# Fitting a nanobody to a GrpB family protein

This site on a GrpB family protein from Alphaproteobacteria mixes oily and charged surfaces. Aromatic and aliphatic side chains offer area to bury, but beside them lie acidic and basic groups that are costly to strip of water. A binder has to accommodate both.

Target sequence: MRERFVLAPDADRARRRAEATFAELVPLLRAILPSEAEIHHIGATSIAGCLTKGDLDIIVRLPAEAFGTAERALAERFDPNIGTIRTADFASFKDDDRDPQLGILLTAFGSDYDFFLDFHRALVTDQAAVAAYNALKARCDGGDMDDYREEKGRFIRAVIASRGNAGASE

Starting nanobody (VHH): QLQLVESGGGLVQAGGSMRLSCAASGSGSIFEMGWHRQAPGKQRELVAAINRDRTKYDDSVKGRFTISRDNTKNTVYLQMNSLKVEDTAVYYCARIVLLSLGFKEYWGQGTQVTVSS

The predicted pose of the binder on its target:
């Protein structure tokens, strides 16, 4: 049976639940991560007016020399996300048994993978981008999850490309 | 979904040259394309990759190997010059696709490159 993409019926409630869970997790993450780590709530539950399946997504960003320590610390508390690659400067963790389900991305500053916070910020400041993102989500609702993942990947890259590398570095 | 078709491997004398090709078909938001190799008894290692206009190379092949792409054919090439016996390996084409907040790797079946002394 193939996984389906299903939007939460009440996006505002999903966002409030994710925000509350993020606030609860911040002290835990701060206690185990290197002090240089930036911890950010990202994804649809961090954007007002955005449709969402309800997951909490977090990105942790830090200097390359602190990556290994942070990866080991996160691995003690969270399962690796085997649905994505792991590299010397990018890793992903998950907890699908939580409600909301949790995703944590870990990346070094300036890595090739260090653009998800830029995507978040682009959507926060651009109502037309949020509307386009919502239209994409609405088209995919009830459909195949892998098709949604592909469409979302294309959308993220299009948004990042439209802002250019100078915007991404700021 | 993504299918990779490799060509160009074979036997070559040390000091010689060889060019590998990898064409991709299917859908996906391509993040990175590249070549990896696996010598007998060793782990698969990155040889060269191209991400947008950036390239990266393993130190052991810098100056000898060149990765390039043809965007119109969705194809990546590896030009291998000044080949050494140590370059003997199965060479795998790889692609990384951005899927949601993650990345998925797709692999070709591999092509043998054998460098004789």
């Amino acid at each position: 049976m193939r996984e389906r993409f299903v939007l939460a019926p009440d996006a505002d409630r999903a966002r409030r639940r994710a925000e509350a869970t993020f606030a609860e997790l911040v002290p835990l993450l701060r206690a185990i991560l290197p002090s240089e780590a930036e911890i950010h709530h990202i994804g649809a539950t961090s954007i007002a007016g955005c449709l969402t399946k309800g997951d909490l997504d977090i990105i942790v960003r830090l200097p390359a020399e602190a990556f290994g320590t942070a990866e080991r610390a996160l691995a003690e508390r969270f399962d690796p996300n085997i649905g994505t690659i792991r590299t010397a400067d990018f890793a992903s963790f998950k907890d699908d048994d939580r409600d909301p389900q949790l995703g944590i991305l870990l990346t070094a500053f300036g890595s090739d993978y260090d653009f998800f916070l830029d995507f978040h910020r682009a959507l926060v400041t651009d109502q037309a981008a949020v509307a386009a993102y919502n239209a994409l989500k609405a088209r995919c609702d009830g459909g195949d999850m892998d098709d949604y993942r592909e469409e979302k990947g294309r959308f993220i890259r299009a948004v990042i490309a439209s802002r250019g590398n100078a915007g991404a570095s700021e | 979904q993504l299918q990779l078709v490799e060509s160009g491997g074979g036997l070559v004398q040390a000091g010689g040259s060889m060019r590998l090709s990898c064409a991709a078909s299917g859908s996906g938001s391509i993040f990175e394309m590249g070549w990896h190799r696996q010598a007998p008894g060793k782990q698969r290692e990155l040889v060269a990759a191209i991400n947008r206009d950036r390239t990266k190379y393993d130190d052991s092949v810098k100056g000898r190997f060149t990765i390039s792409r043809d965007n119109t054919k969705n194809t990546v090439y590896l030009q291998m010059n000044s080949l050494k016996v140590e370059d003997t390996a199965v060479y795998y084409c790889a692609r990384i696709v951005l899927l949601s907040l993650g990345f998925k790797e797709y692999w070709g079946q591999g092509t043998q490159v054998t460098v004789s002394s």

All structures and outcomes here come from computation, and none reflects a measured affinity. Numbering runs sequentially along each chain, without an antibody scheme. Each design is compared with the baseline, the best design so far. Changed residues belong to the nanobody's binding loops, CDR1 to CDR3, and their contact partners belong to the target.

## CDR3 and the hydrophobic patch

Leu101 rests against the target's Asp57, Leu105, Phe116 and Lys152. What does Leu101Phe do?

Prediction: The change is predicted to improve binding and enters the baseline. The ring keeps those partners and adds Gly43, Phe119 and Ile156, suggesting that it fills space leucine leaves empty.

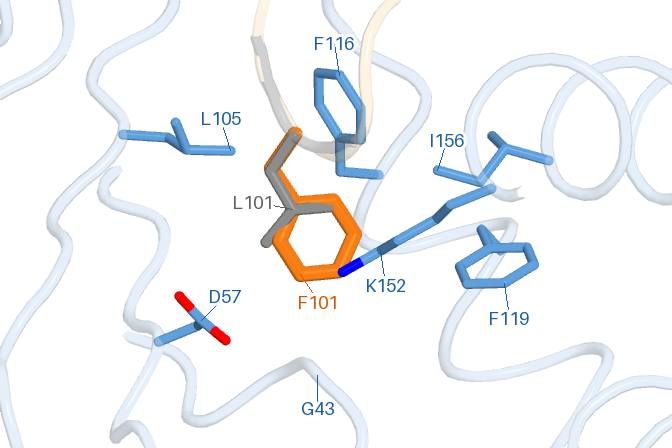
Leu101Phe, with the old side chain gray, the new one orange, and target residues including Phe116, Phe119 and Ile156 blue. Here and below, any dashes link polar atoms that lie close in one sampled model; some don't hold up in repeat predictions, and the text doesn't count them.

Ser27 hydrogen-bonds to target Glu150, while Leu98 and Phe101 both touch Phe116 and Ile156. What about Ser27Phe, Leu98Asp and Phe101Gln together?

Prediction: They are predicted to impair binding severely. The nanobody docks differently, with Phe27 lacking a steady partner, Asp98 forming a salt bridge to Arg149 and Gln101 hydrogen-bonding to Asp57. These polar contacts probably cannot repay the lost hydrophobic burial.

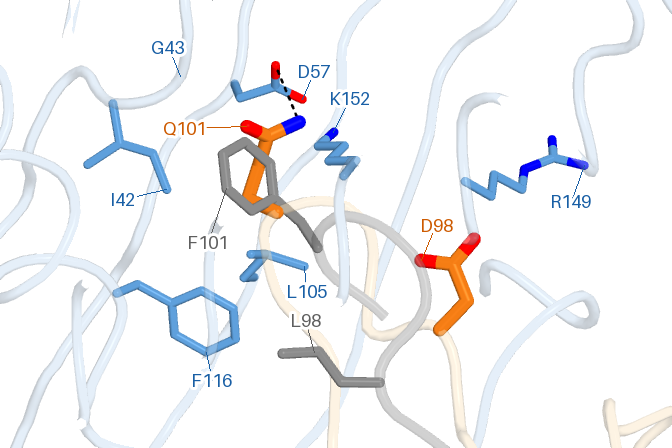
Phe101Gln and Leu98Asp with target Asp57, Phe116 and Arg149.

Phe31 lies against target Asp112, Tyr113 and Phe115, Ser100 hydrogen-bonds to Arg149 and Lys152, and Gly102 grazes Thr84. How do Phe31Lys, Ser100Trp and Gly102Gln fare?

Prediction: This design is predicted to impair binding greatly, and no reliable complex emerges. Crowding in CDR3 or loss of the ring at 31 could contribute.

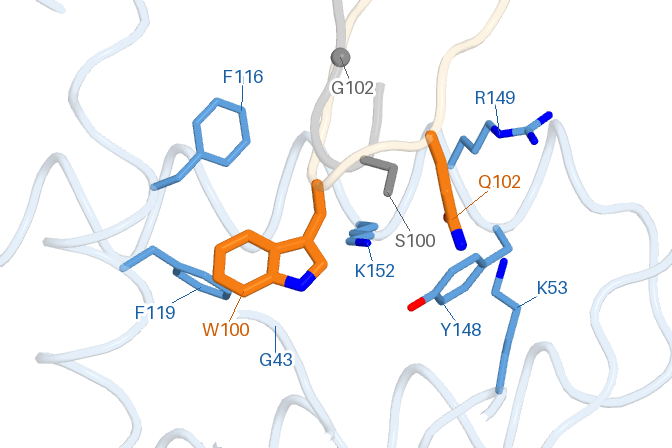
Ser100Trp and Gly102Gln near target Tyr148, Arg149 and Lys152.

Ser29 touches target Arg154. Phe103 nestles among Ile85, Phe90, Tyr113, Phe115 and Phe116, its backbone hydrogen-bonded to Thr84 and Ile85. What follows from Ser29Asn and Phe103Ser?

Prediction: The pair is predicted to impair binding sharply. In a different pose, Ser103 hydrogen-bonds to Arg157 and Asn29 only brushes Gly83. Removing the ring may remove an anchor.

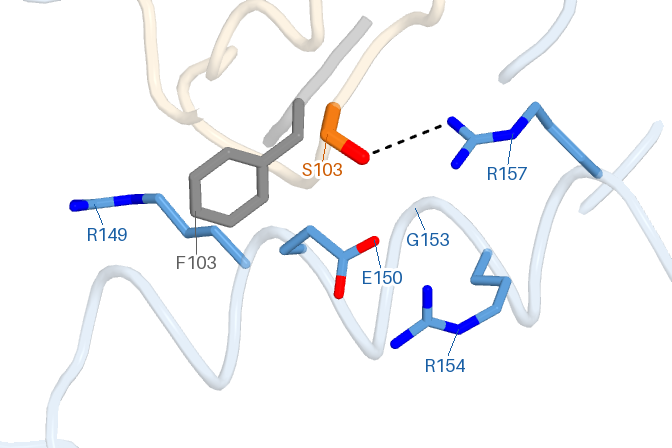
Phe103Ser near target Arg154 and Arg157, with the old binder laid onto the new pose.

Phe31, Leu98 and Phe103 all touch target Phe115. What happens with Phe31Asn, Leu98Phe and Phe103Tyr?

Prediction: Binding is predicted to be greatly impaired. Without a dependable pose, contacts cannot show which change is responsible.

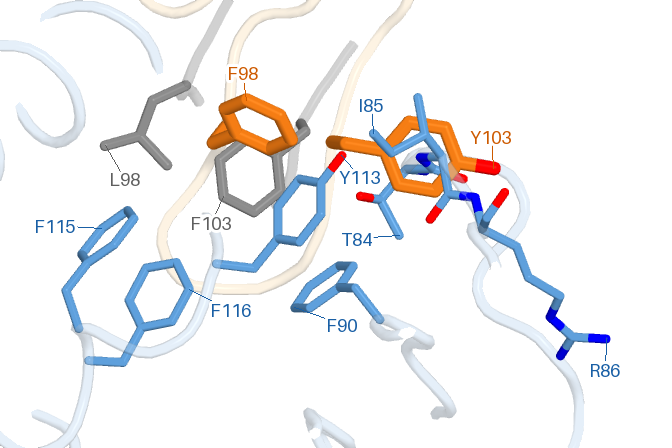
Phe103Tyr and Leu98Phe laid onto the baseline pose, near target Phe90, Phe115 and Phe116.

Leu98 and Phe101 share the target's Phe116 and Ile156. What if they change through Leu98Ser and Phe101His?

Prediction: The combination is predicted to impair binding heavily, leaving the nanobody's placement uncertain. Both replacements are smaller and more polar, likely a poor match for oily partners.

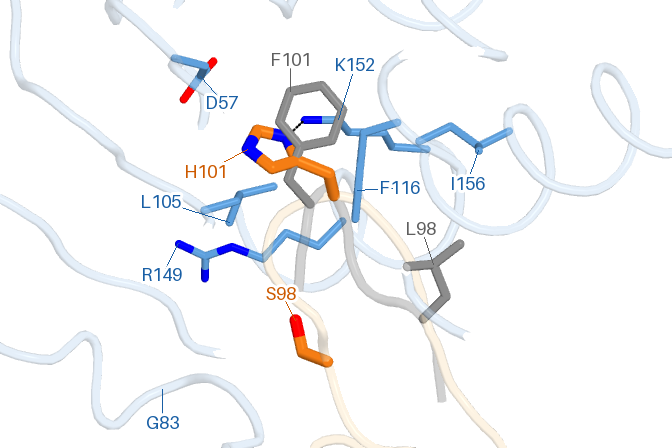
Phe101His and Leu98Ser with target Leu105, Phe116 and Ile156.

Arg52 skims target Arg157, Ile160 and Ala161, while Phe101 and Phe103 both meet Phe116. How do Arg52Trp, Phe101Leu and Phe103Trp compare with the baseline?

Prediction: They are predicted to impair binding severely, with no trustworthy pose. Position 101 gives up its favorable ring, and either tryptophan may add a cost.

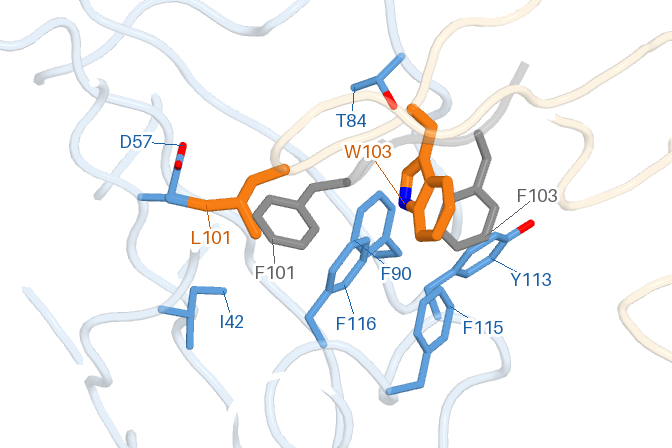
Phe103Trp and Phe101Leu with target Asp57, Phe90 and Phe116.

## The CDR3 tip and the charged helix

Leu99 leans on target Arg149 and Glu150. Ser100 bonds to Arg149 through its backbone and to Lys152 through its hydroxyl. What do Leu99Ile and Ser100Gly do?

Prediction: Together they are predicted to improve binding, and both are carried forward. Ile99 keeps the same partners, and Gly100 retains only the backbone bond. Elsewhere, Phe101 reaches target Ile42, Ser29 bonds to the backbone of Gly153, and Asp53 approaches the like-charged Asp112. Glycine's flexibility may let the loop settle, though neither change is isolated.

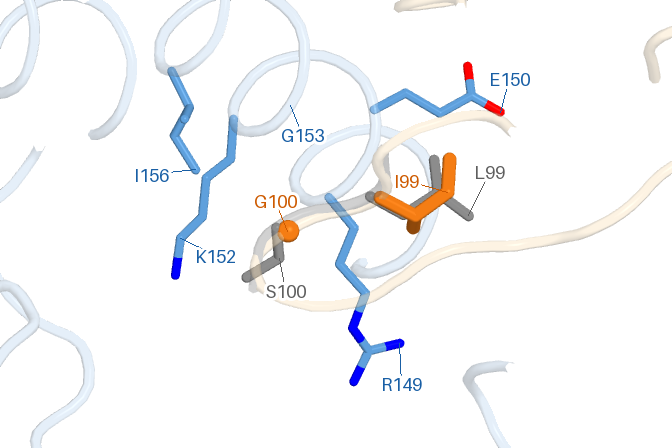
Ser100Gly and Leu99Ile beside target Arg149, Glu150 and Lys152.

Lys56 has no stable partner in this baseline, and Gly100 holds its backbone bond to target Arg149. What comes of Lys56Ile and Gly100Gln?

Prediction: A large impairment of binding is predicted, and the pose is unresolved. Glutamine may be too bulky where glycine and serine both fit.

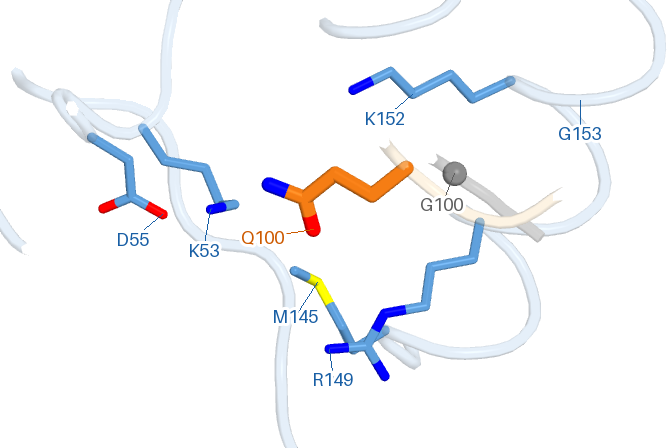
Gly100Gln near target Met145, Arg149 and Lys152.

Arg52 sits near the like-charged target Arg157, and Ile99 touches Arg149 and Glu150. What is the effect of Arg52Met and Ile99Asp?

Prediction: This pair is predicted to impair binding. Met52 finds no lasting partner, and Asp99 keeps Arg149 but loses Glu150, perhaps through repulsion between the acids. New contacts from nanobody Ile30 to Arg157 and Asn51 to Asp112 apparently do not compensate.

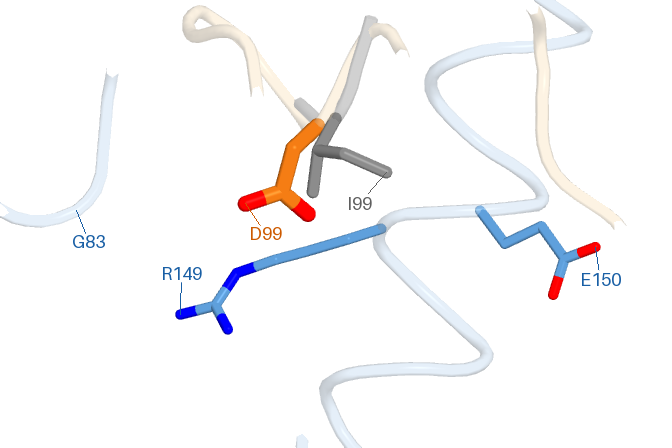
Ile99Asp beside target Arg149 and Glu150.

Arg52 neighbors target Arg157, Arg54 forms a salt bridge with Asp112, and Gly100 bonds to Arg149. What about Arg52Val, Arg54His and Gly100Gln?

Prediction: The trio is predicted to impair binding greatly and yields no reliable pose. Glutamine at 100 is again a suspect, as is removal of the salt-bridging arginine.

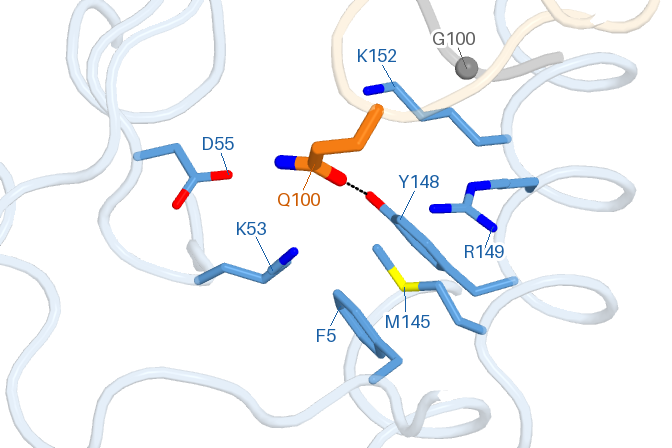
Gly100Gln with target Tyr148, Arg149 and Lys152.

## The CDR1 and CDR2 rim beside CDR3

Ser29 bonds to target Gly153 and touches Arg154, Phe31 meets Asp112, Tyr113 and Phe115, and Ile99 rests on Arg149 and Glu150. How do Ser29Ala, Phe31His and Ile99Leu fare?

Prediction: This design is predicted to improve binding and becomes the baseline. His31 gives up Phe115 but hydrogen-bonds to the backbone of Asp112. Ala29 loses its hydrogen bond yet stays packed, Leu99 keeps the same partners, and nanobody Ser27 gains a bond to Arg154. A polar ring may suit this edge, but the credit belongs to the set.

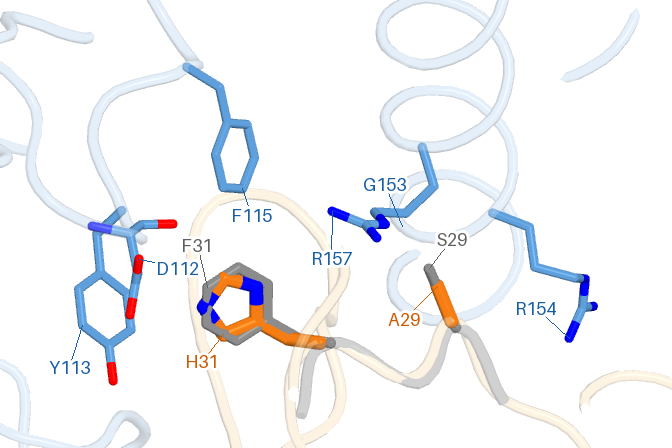
Phe31His and Ser29Ala with target Asp112, Tyr113, Gly153 and Arg154.

Gly28 grazes target Arg154, Asn51 hydrogen-bonds to Asp112, and Leu99 touches Arg149 and Glu150. What results from Gly28Val, Asn51His and Leu99Ile?

Prediction: Binding is predicted to be severely impaired. Val28 has no steady contact, His51 touches Asp112 without the bond, and Ile99 keeps its neighbors. Nanobody Ser27 and Ala29 lose their contacts, suggesting that valine distorts CDR1.

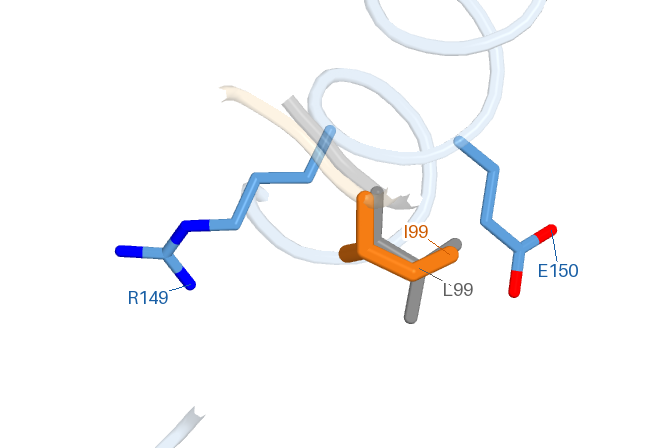
Leu99Ile against target Arg149 and Glu150.

Gly100 bonds to target Arg149, Phe103 occupies the aromatic pocket around Phe90, and Lys104 brushes Ile85. What do Gly100Asn, Phe103Tyr and Lys104Ser bring?

Prediction: They are predicted to impair binding sharply, with no convincing complex. Added bulk at 100 or a buried hydroxyl at 103 could be responsible.

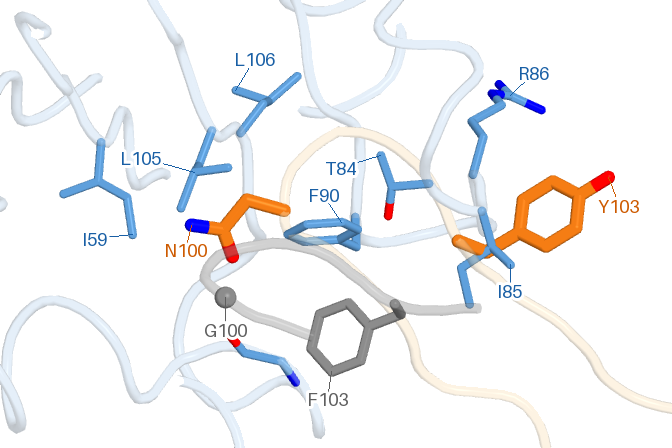
Phe103Tyr and Gly100Asn laid onto the baseline pose, near target Ile85, Phe90 and Tyr113.

Asn51 hydrogen-bonds to target Asp112. What does Asn51Ile do alone?

Prediction: It is predicted to leave binding essentially unchanged, so the baseline keeps asparagine. Ile51 rests against Asp112, and nanobody Glu32 is no longer close to that acid. The hydrogen bond may be worth little, or reduced repulsion may offset its loss.

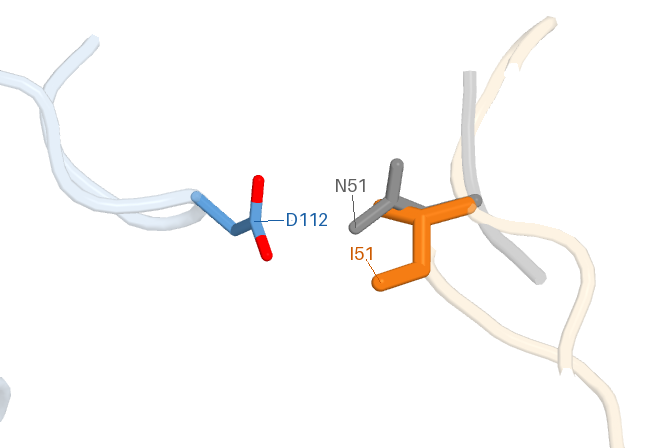
Asn51Ile beside target Asp112.

## CDR3 and the aromatic pocket

Gly100 bonds to target Arg149, while Phe101 and Phe103 both press against Phe116. What happens with Gly100Tyr, Phe101Tyr and Phe103Val?

Prediction: The set is predicted to impair binding greatly, and docking becomes uncertain. Extra bulk at 100, a hydroxyl at 101 and an underfilled pocket at 103 are all plausible causes.

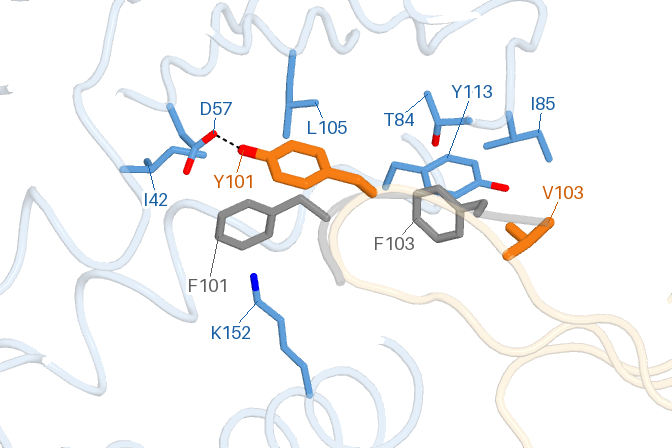
Phe101Tyr and Phe103Val with target Asp57, Ile85 and Tyr113.

Phe103 touches target Ile85, Phe90, Tyr113, Phe115 and Phe116. How does Phe103Trp fare by itself?

Prediction: This single change is predicted to impair binding severely. No dependable pose remains, and the likely reason is that the larger ring does not fit.

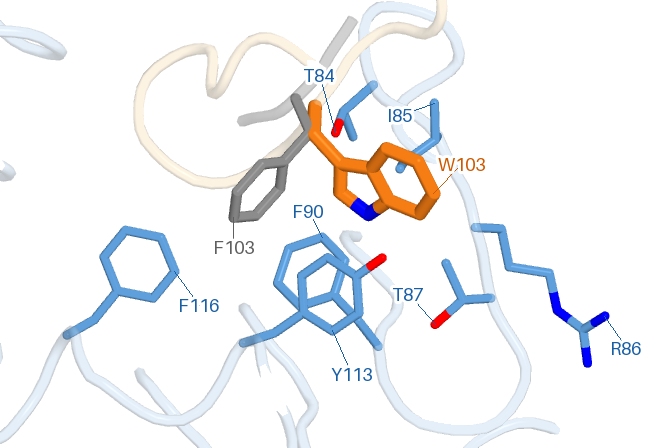
Phe103Trp laid onto the baseline pose, among target Ile85, Phe90, Tyr113 and Phe116.

With Phe103 in those same surroundings, what about Phe103Glu?

Prediction: It too is predicted to impair binding greatly, without a settled pose. Burying a charge among hydrophobic groups is probably costly. Taken with tryptophan, this suggests a pocket that selects for both shape and nonpolar character.

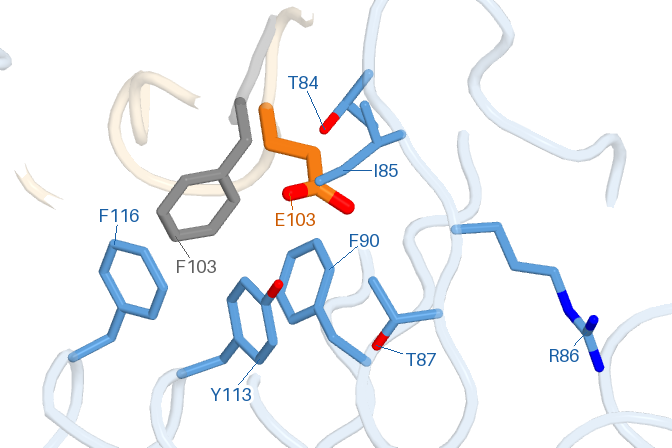
Phe103Glu laid onto the baseline pose, among target Ile85, Phe90, Tyr113 and Phe116.

## The whole interface

The best design carries Ser29Ala, Phe31His, Ser100Gly and Leu101Phe, with position 99 back at leucine. It is predicted to bind far better than the starting nanobody, and its interface is modelled with confidence.

Final sequence: QLQLVESGGGLVQAGGSMRLSCAASGSGAIHEMGWHRQAPGKQRELVAAINRDRTKYDDSVKGRFTISRDNTKNTVYLQMNSLKVEDTAVYYCARIVLLGFGFKEYWGQGTQVTVSS

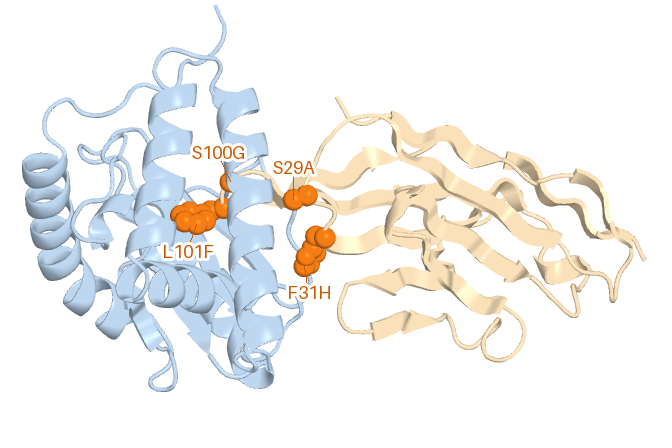
The final complex, with the target pale blue, the nanobody pale orange and side chains that differ from the start as orange spheres.

The predictions favor a hydrophobic CDR3 at the center. Nanobody Phe101 reaches the target's Phe119 and Ile156, and Phe103 fills the aromatic pocket while its backbone bonds to Thr84 and Ile85. Single changes support phenylalanine at both positions. Combined changes point less directly to leucine at 98, leucine or isoleucine at 99, and a very small residue at 100, with glycine in the best design.

At the rim, they favor nanobody Gly28 and Ala29 near target Arg154, with His31 and the salt-bridging Arg54 facing target Asp112. Position 51 accepts asparagine or isoleucine. The changes to avoid, on this computed evidence, are polar or charged residues at 98 and 101, bulk at 100 and any of the tested replacements for Phe103.